Designing a minibinder against a YybH family protein

The binder covers a patch of a YybH family protein from Flavobacteriaceae that spans an exposed strand edge, the neighbouring face of the sheet and a helix near the N terminus. Structures and binding effects alike come from computation, and neither has been measured.

The target sequence is MNFINGNITRIVERYTTDAKLFPNDSEIIEGFYDISKHFTMPENVKIVSHKIFPSEIKVVNENAYAYGTYEGTTLTPEGEKISWKGKYVNVWRKENGEWKVYLEIWNSIPL

The 69-residue starting binder is MTRYRIKAEPIDGDPETAELFDGIEEEREAETTLDLLLAIQDAQIEALEAVADAGLDPDRPFRIVVEEI

In silico complex, binder last:
Amino acid sequence: MNFINGNITRIVERYTTDAKLFPNDSEIIEGFYDISKHFTMPENVKIVSHKIFPSEIKVVNENAYAYGTYEGTTLTPEGEKISWKGKYVNVWRKENGEWKVYLEIWNSIPL
Amino acid sequence: MTRYRIKAEPIDGDPETAELFDGIEEEREAETTLDLLLAIQDAQIEALEAVADAGLDPDRPFRIVVEEI
Repeated sequence: MNFINGNITRIVERYTTDAKLFPNDSEIIEGFYDISKHFTMPENVKIVSHKIFPSEIKVVNENAYAYGTYEGTTLTPEGEKISWKGKYVNVWRKENGEWKVYLEIWNSIPL
Repeated sequence: MTRYRIKAEPIDGDPETAELFDGIEEEREAETTLDLLLAIQDAQIEALEAVADAGLDPDRPFRIVVEEI
């Protein structure tokens, strides 16, 4: 099995079977294979910091949601720091007794 | 390999929110950006579990912080 299969195992552990991603400027991504592929990143890109500021977390039985903002800094291979920020909504659902991501949407806010 | 500290913390020192997220702090090494992003999701889930276990309806600000150490 290749490195993509290792990613899919970690995605299965954290995402519901019917999870969907709503990336910035992209089509909806669904299914464990496509979700794991979305998280495949170049090896020479490094996150220096990542902060998440939930404005609300609400739990309703076996469902939950949160929304808020995020920000962070990436270091390029050339040594340049690139800052970014945005807003998000997450929905979680319990699957077999464990909280997993059901829906995840985010989009950028210009700096 | 890079080491990171991951934690959840109240923004304005609210003691009830601070107690709710007490213990959501860890250090871990990450080989890839994916490793780090998944650790961030783990921290968000731990915060969610704390809210669910407490039976609270949190409308209080907090943050999840990941920084290289």

The binder's third strand pairs with the target's edge strand at V48, H50 and I52. Its second helix lies across the target's surface, from N7, R10 and R14 to W92 and W99. Every edit is to the binder, and each mutant is compared with the parent, meaning the best design so far.

The mutant I11K+L34H is predicted to bind worse. In the parent, the binder's I11 only grazes target F53, while L34 rests against target N7 and F39. The mutant has no reliable modelled placement, so its contacts cannot be read. A polar histidine may be a poor neighbour for F39, but the lysine could also be responsible.

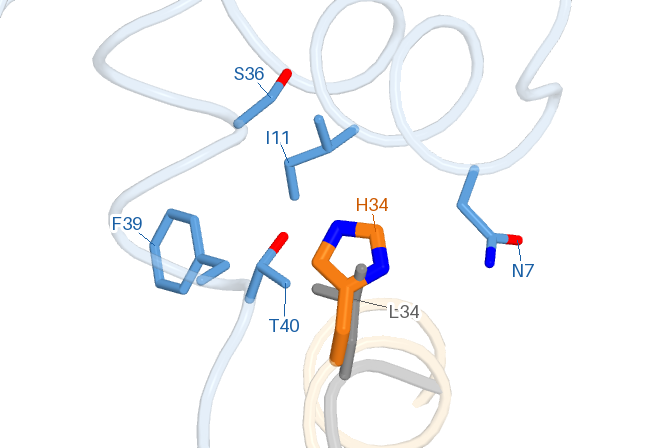
L34H is shown near target N7, I11 and F39, with the old side chain gray, the new one orange and target residues blue. In every panel, a dashed line is a polar contact in that particular model; the text goes by what most predictions agree on, which may be fewer bonds.

With D57S+R63D, predicted affinity rises sharply. The binder's loop residue 57 stays in light contact with target I57 and K58 and now brushes V59, while strand residue 63 still lies against target F53. Elsewhere, binder Q41 gains a hydrogen bond to target W92, and binder P61 meets target I57. These modest changes do not clearly explain so large a gain. This mutant becomes the parent.

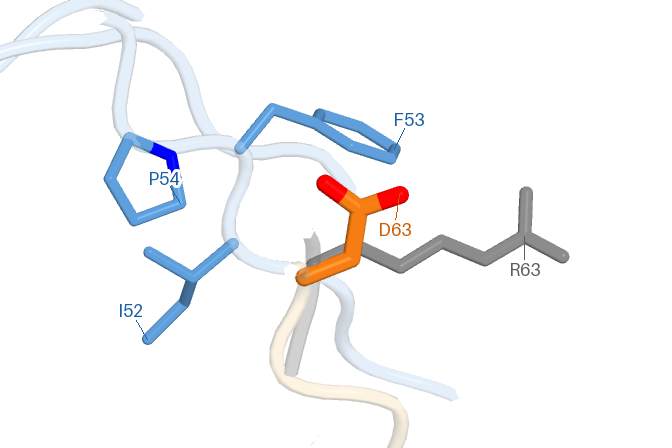
R63D is shown beside target I52, F53 and P54.

R60M+F62L is expected to be a much weaker binder. Binder R60 loses its backbone hydrogen bond to target S55, and the leucine only skims target P54 and I57, where F62 sat firmly. The smaller side chain probably fills this spot less well, although the loosened loop may matter as much.

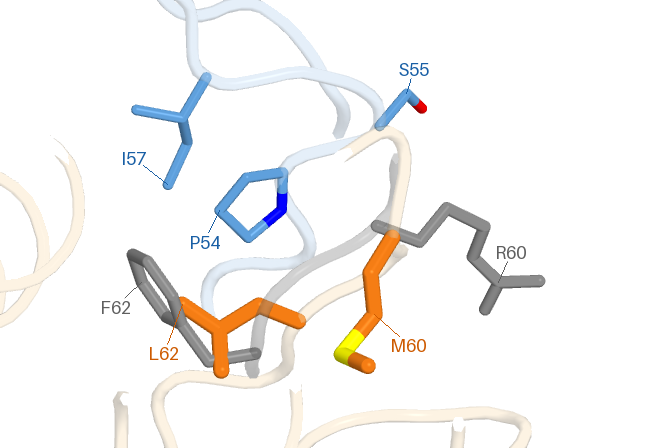
F62L and R60M are shown with target P54, S55 and I57.

Predicted affinity falls steeply for I40T+R60T. On the binder's second helix, residue 40 shifts from target H50 to I52, and threonine offers less nonpolar surface than isoleucine. T60 makes no lasting contact, so the bond to target S55 is again missing. Because that bond uses the backbone, arginine may help indirectly by shaping the loop.

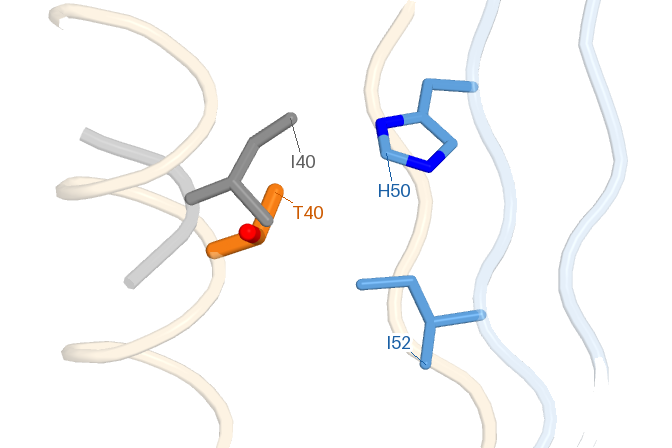
I40T is shown next to target H50 and I52.

L38W+D42E is predicted to bind more weakly. Binder L38 touches both R10 and R14 on the target helix, whereas tryptophan keeps only R14. Binder D42 forms a salt bridge with R14, which the longer glutamate loses despite its identical charge. Reach seems to matter here as well as charge.

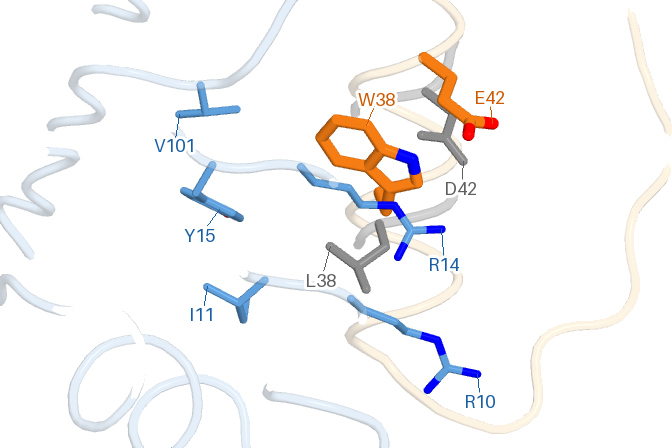
L38W and D42E are shown near target R10, R14 and Y15.

T2S is predicted to be tolerated, with essentially no change in affinity. Removing a methyl group from the binder's first strand lightens its contact with target K46, which suggests that this contact contributes little. The parent is kept.

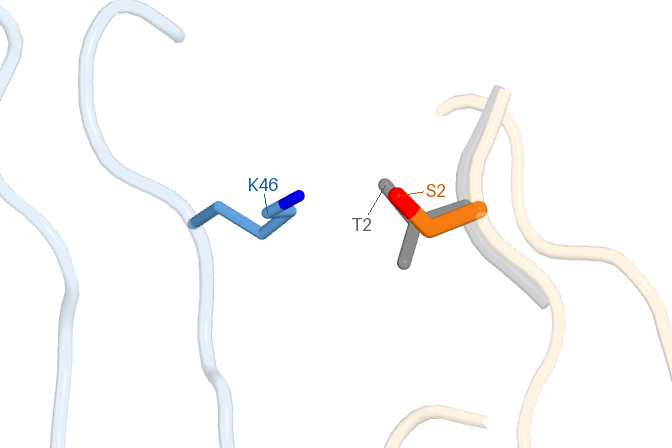
T2S is shown beside target K46.

The combination Y4N+L36F+A52F+E67K is predicted to be very damaging. In the parent, binder Y4 hydrogen-bonds to the backbone of target I47, and both Y4 and L36 lie against that residue. Binder A52 meets target V59, and E67 lightly touches the edge strand. The mutant cannot be placed with confidence. Lost reach at 4, crowding at 36 or 52, and a positive charge near target K51 are all plausible causes.

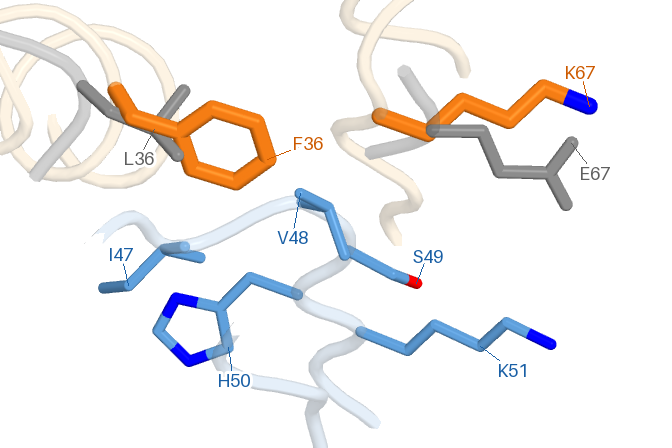
L36F and E67K are shown along target I47 through K51.

For E49W+S57R, predicted affinity falls. Binder E49 touches target W99, and tryptophan extends this to target I57, V59, A64 and W92. However, binder Q41 and Q44 lose their contacts with W92, binder I45 loses W99, and the new R57 has no stable partner. The large ring may displace useful neighbours, so a wider reach need not mean a better fit.

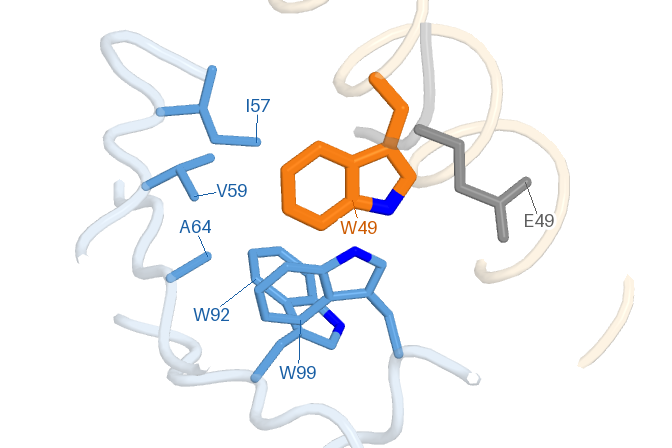
E49W is shown among target I57, V59, A64, W92 and W99.

R60H+V65I is predicted to bind worse. Binder residue 65 lies against target K51 as either valine or isoleucine. H60 loses the backbone bond to target S55, and binder D59 comes close to the like-charged target E56. The loop therefore looks the likelier source of the loss.

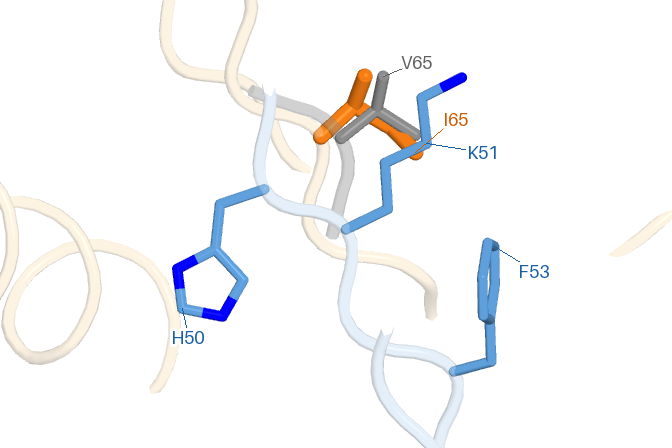
V65I is shown with target H50, K51 and F53.

L34F+I64V is expected to be a weaker binder. F34 keeps target N7 and F39 and adds target I11, while V64 preserves both the backbone bond and the side-chain contact with target I52. Binder Q41 loses its bond to target W92, but the contacts at the edited sites do not explain the result.

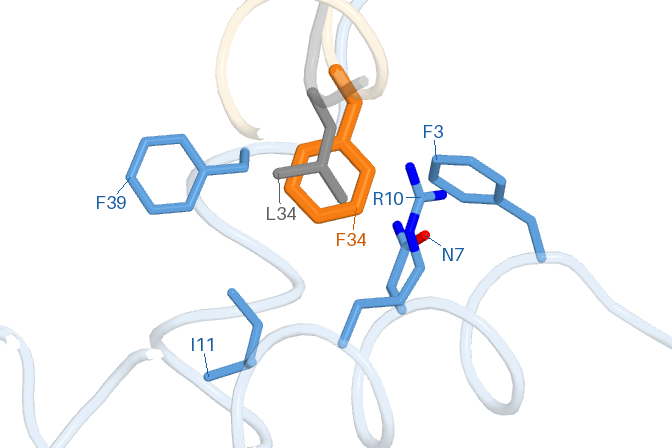
L34F is shown near target N7, R10, I11 and F39.

I45T is predicted to be advantageous. Isoleucine on the binder's second helix lies against target W92 and W99. Threonine keeps the W99 contact and hydrogen-bonds to W92, as binder Q41 gives up its own bond there. Binder Q44 also gains a hydrogen bond to target N90. A smaller side chain with both a methyl and a hydroxyl appears to suit these tryptophans, and the edit is carried forward.

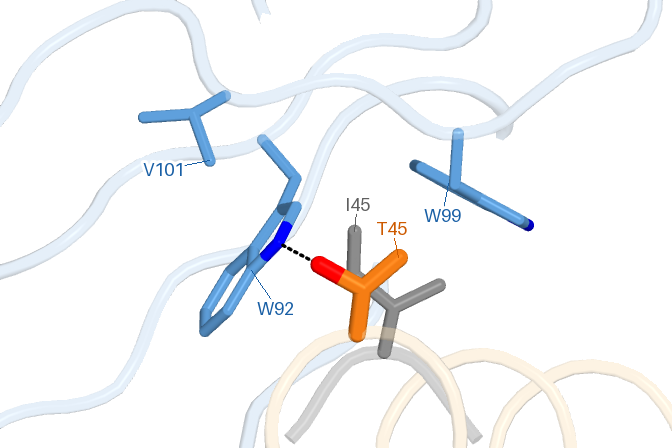
I45T is shown beside target W92, W99 and V101.

I11T+Q44R is predicted to bind more tightly. Binder residue 11 has no persistent target contact before or after. Residue 44 trades target I52 and N90 for contact with W92 and a salt bridge to E104, although binder D35 loses its bridge to target R10. Arginine is the likelier contributor, since its long chain can lie along a ring and still reach an acid. Both edits enter the parent.

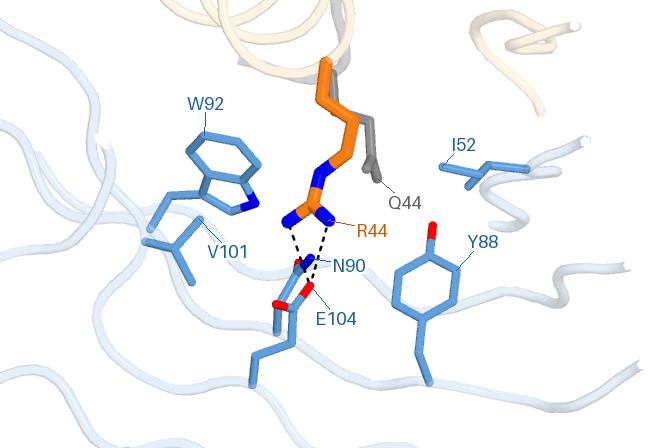
Q44R is shown with target I52, N90, W92 and E104.

Predicted affinity drops greatly with T45W+R60Y. In the parent, binder T45 touches target W92 and R60 holds the backbone bond to target S55. No dependable arrangement emerges for the mutant. Tryptophan may be too large at 45, but every mutant that replaces R60 has fared worse, so the cause is unresolved.

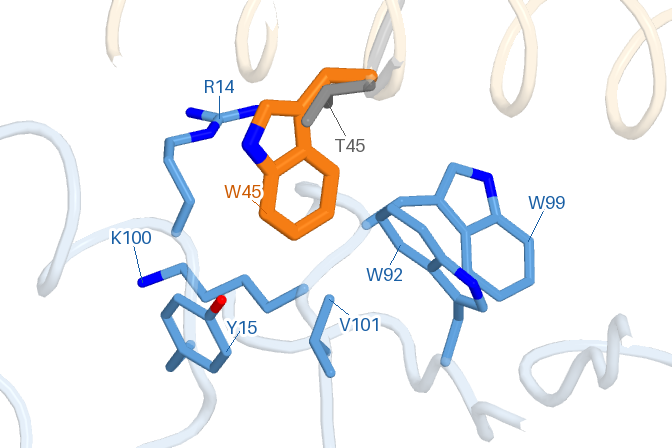
T45W is shown near target R14, Y15, W92 and W99.

A52G+L56Q is predicted to bind far worse. Binder A52 nestles against target V59 and W99, whereas glycine keeps only a faint touch on V59. Binder residue 56 loses its slight contact with V59 too. Both edits remove nonpolar character here, and glycine may also destabilize the helix.

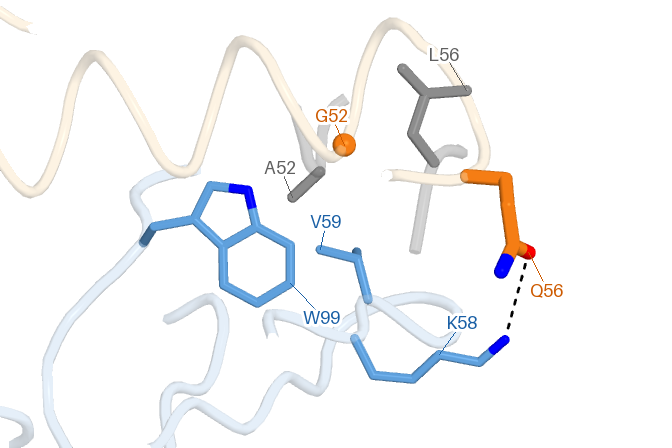
A52G and L56Q are shown with target K58, V59 and W99.

L20V+Q41I+L48F+D59T is expected to be a stronger binder. Residue 20, in the binder's first helix, stays clear of the target. I41 settles against target I11 and R14, where glutamine only brushed R14 and Y15. F48 keeps leucine's contacts with target I57, W92 and W99 and adds A64. T59 touches target E56 without the aspartate's like charge. Fuller nonpolar contact and less repulsion may both help, and all four edits are carried forward.

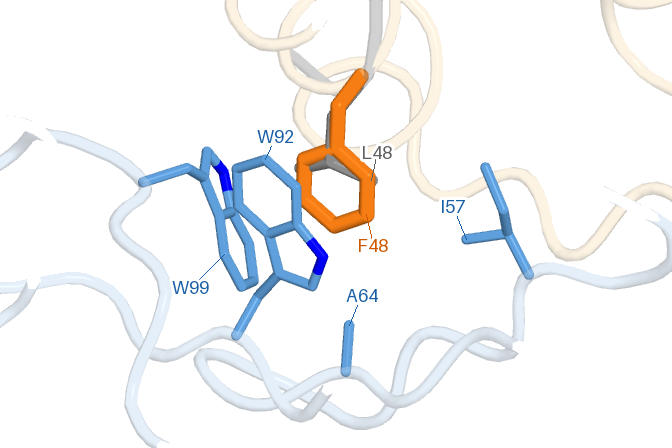
L48F is shown among target I57, A64, W92 and W99.

F48D is predicted to be severely damaging. It replaces the ring that fills the space among target I57, A64, W92 and W99 with a short, charged side chain, and the complex can no longer be modelled confidently. Burying a carboxylate is costly, so this position probably needs a large nonpolar residue.

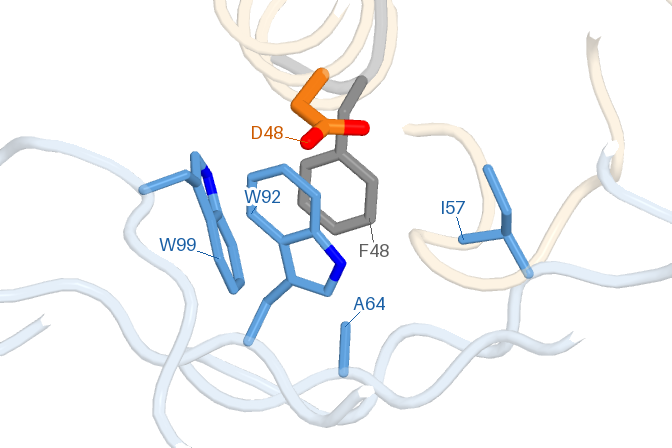
F48D is shown laid onto the parent's pose, with target I57, A64, W92 and W99.

The best design carries I11T+L20V+Q41I+Q44R+I45T+L48F+D57S+D59T+R63D and is predicted to bind far better than the starting binder.

Its sequence is MTRYRIKAEPTDGDPETAEVFDGIEEEREAETTLDLLLAIIDARTEAFEAVADAGLSPTRPFDIVVEEI

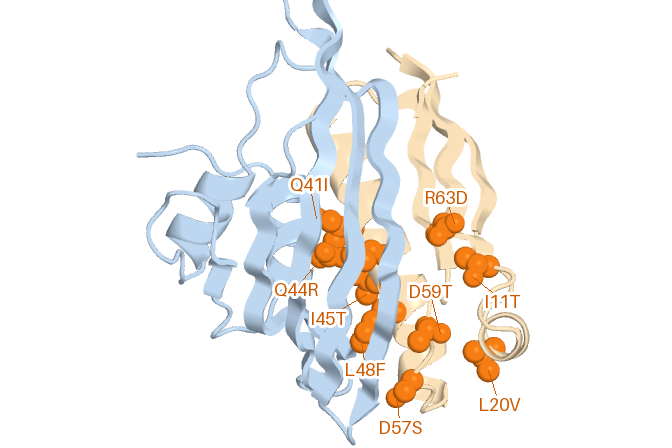
The final complex is shown with the target pale blue, the binder pale orange and side chains that differ from the start as orange spheres.

For this target, the predictions favor a binder that pairs its backbone with target V48, H50 and I52 and places a large nonpolar side chain, here binder F48, among target I57, A64, W92 and W99. Threonine is favored over isoleucine at binder position 45, although its hydrogen bond to W92 does not persist in the final design. These two positions have support from single edits.

Combined edits give more tentative guidance. On the binder, they favor arginine at 44 to reach target E104, isoleucine at 41 against target I11 and R14, and a neutral residue at 59 beside target E56. They also favor the pair S57 and D63, and retaining L34, L38, I40, D42, A52, R60 and F62. The predictions argue most clearly against a charge at 48, and more cautiously against bulky rings at 38, 45 or 49, glycine at 52, and changes that loosen the loop's hold on target S55.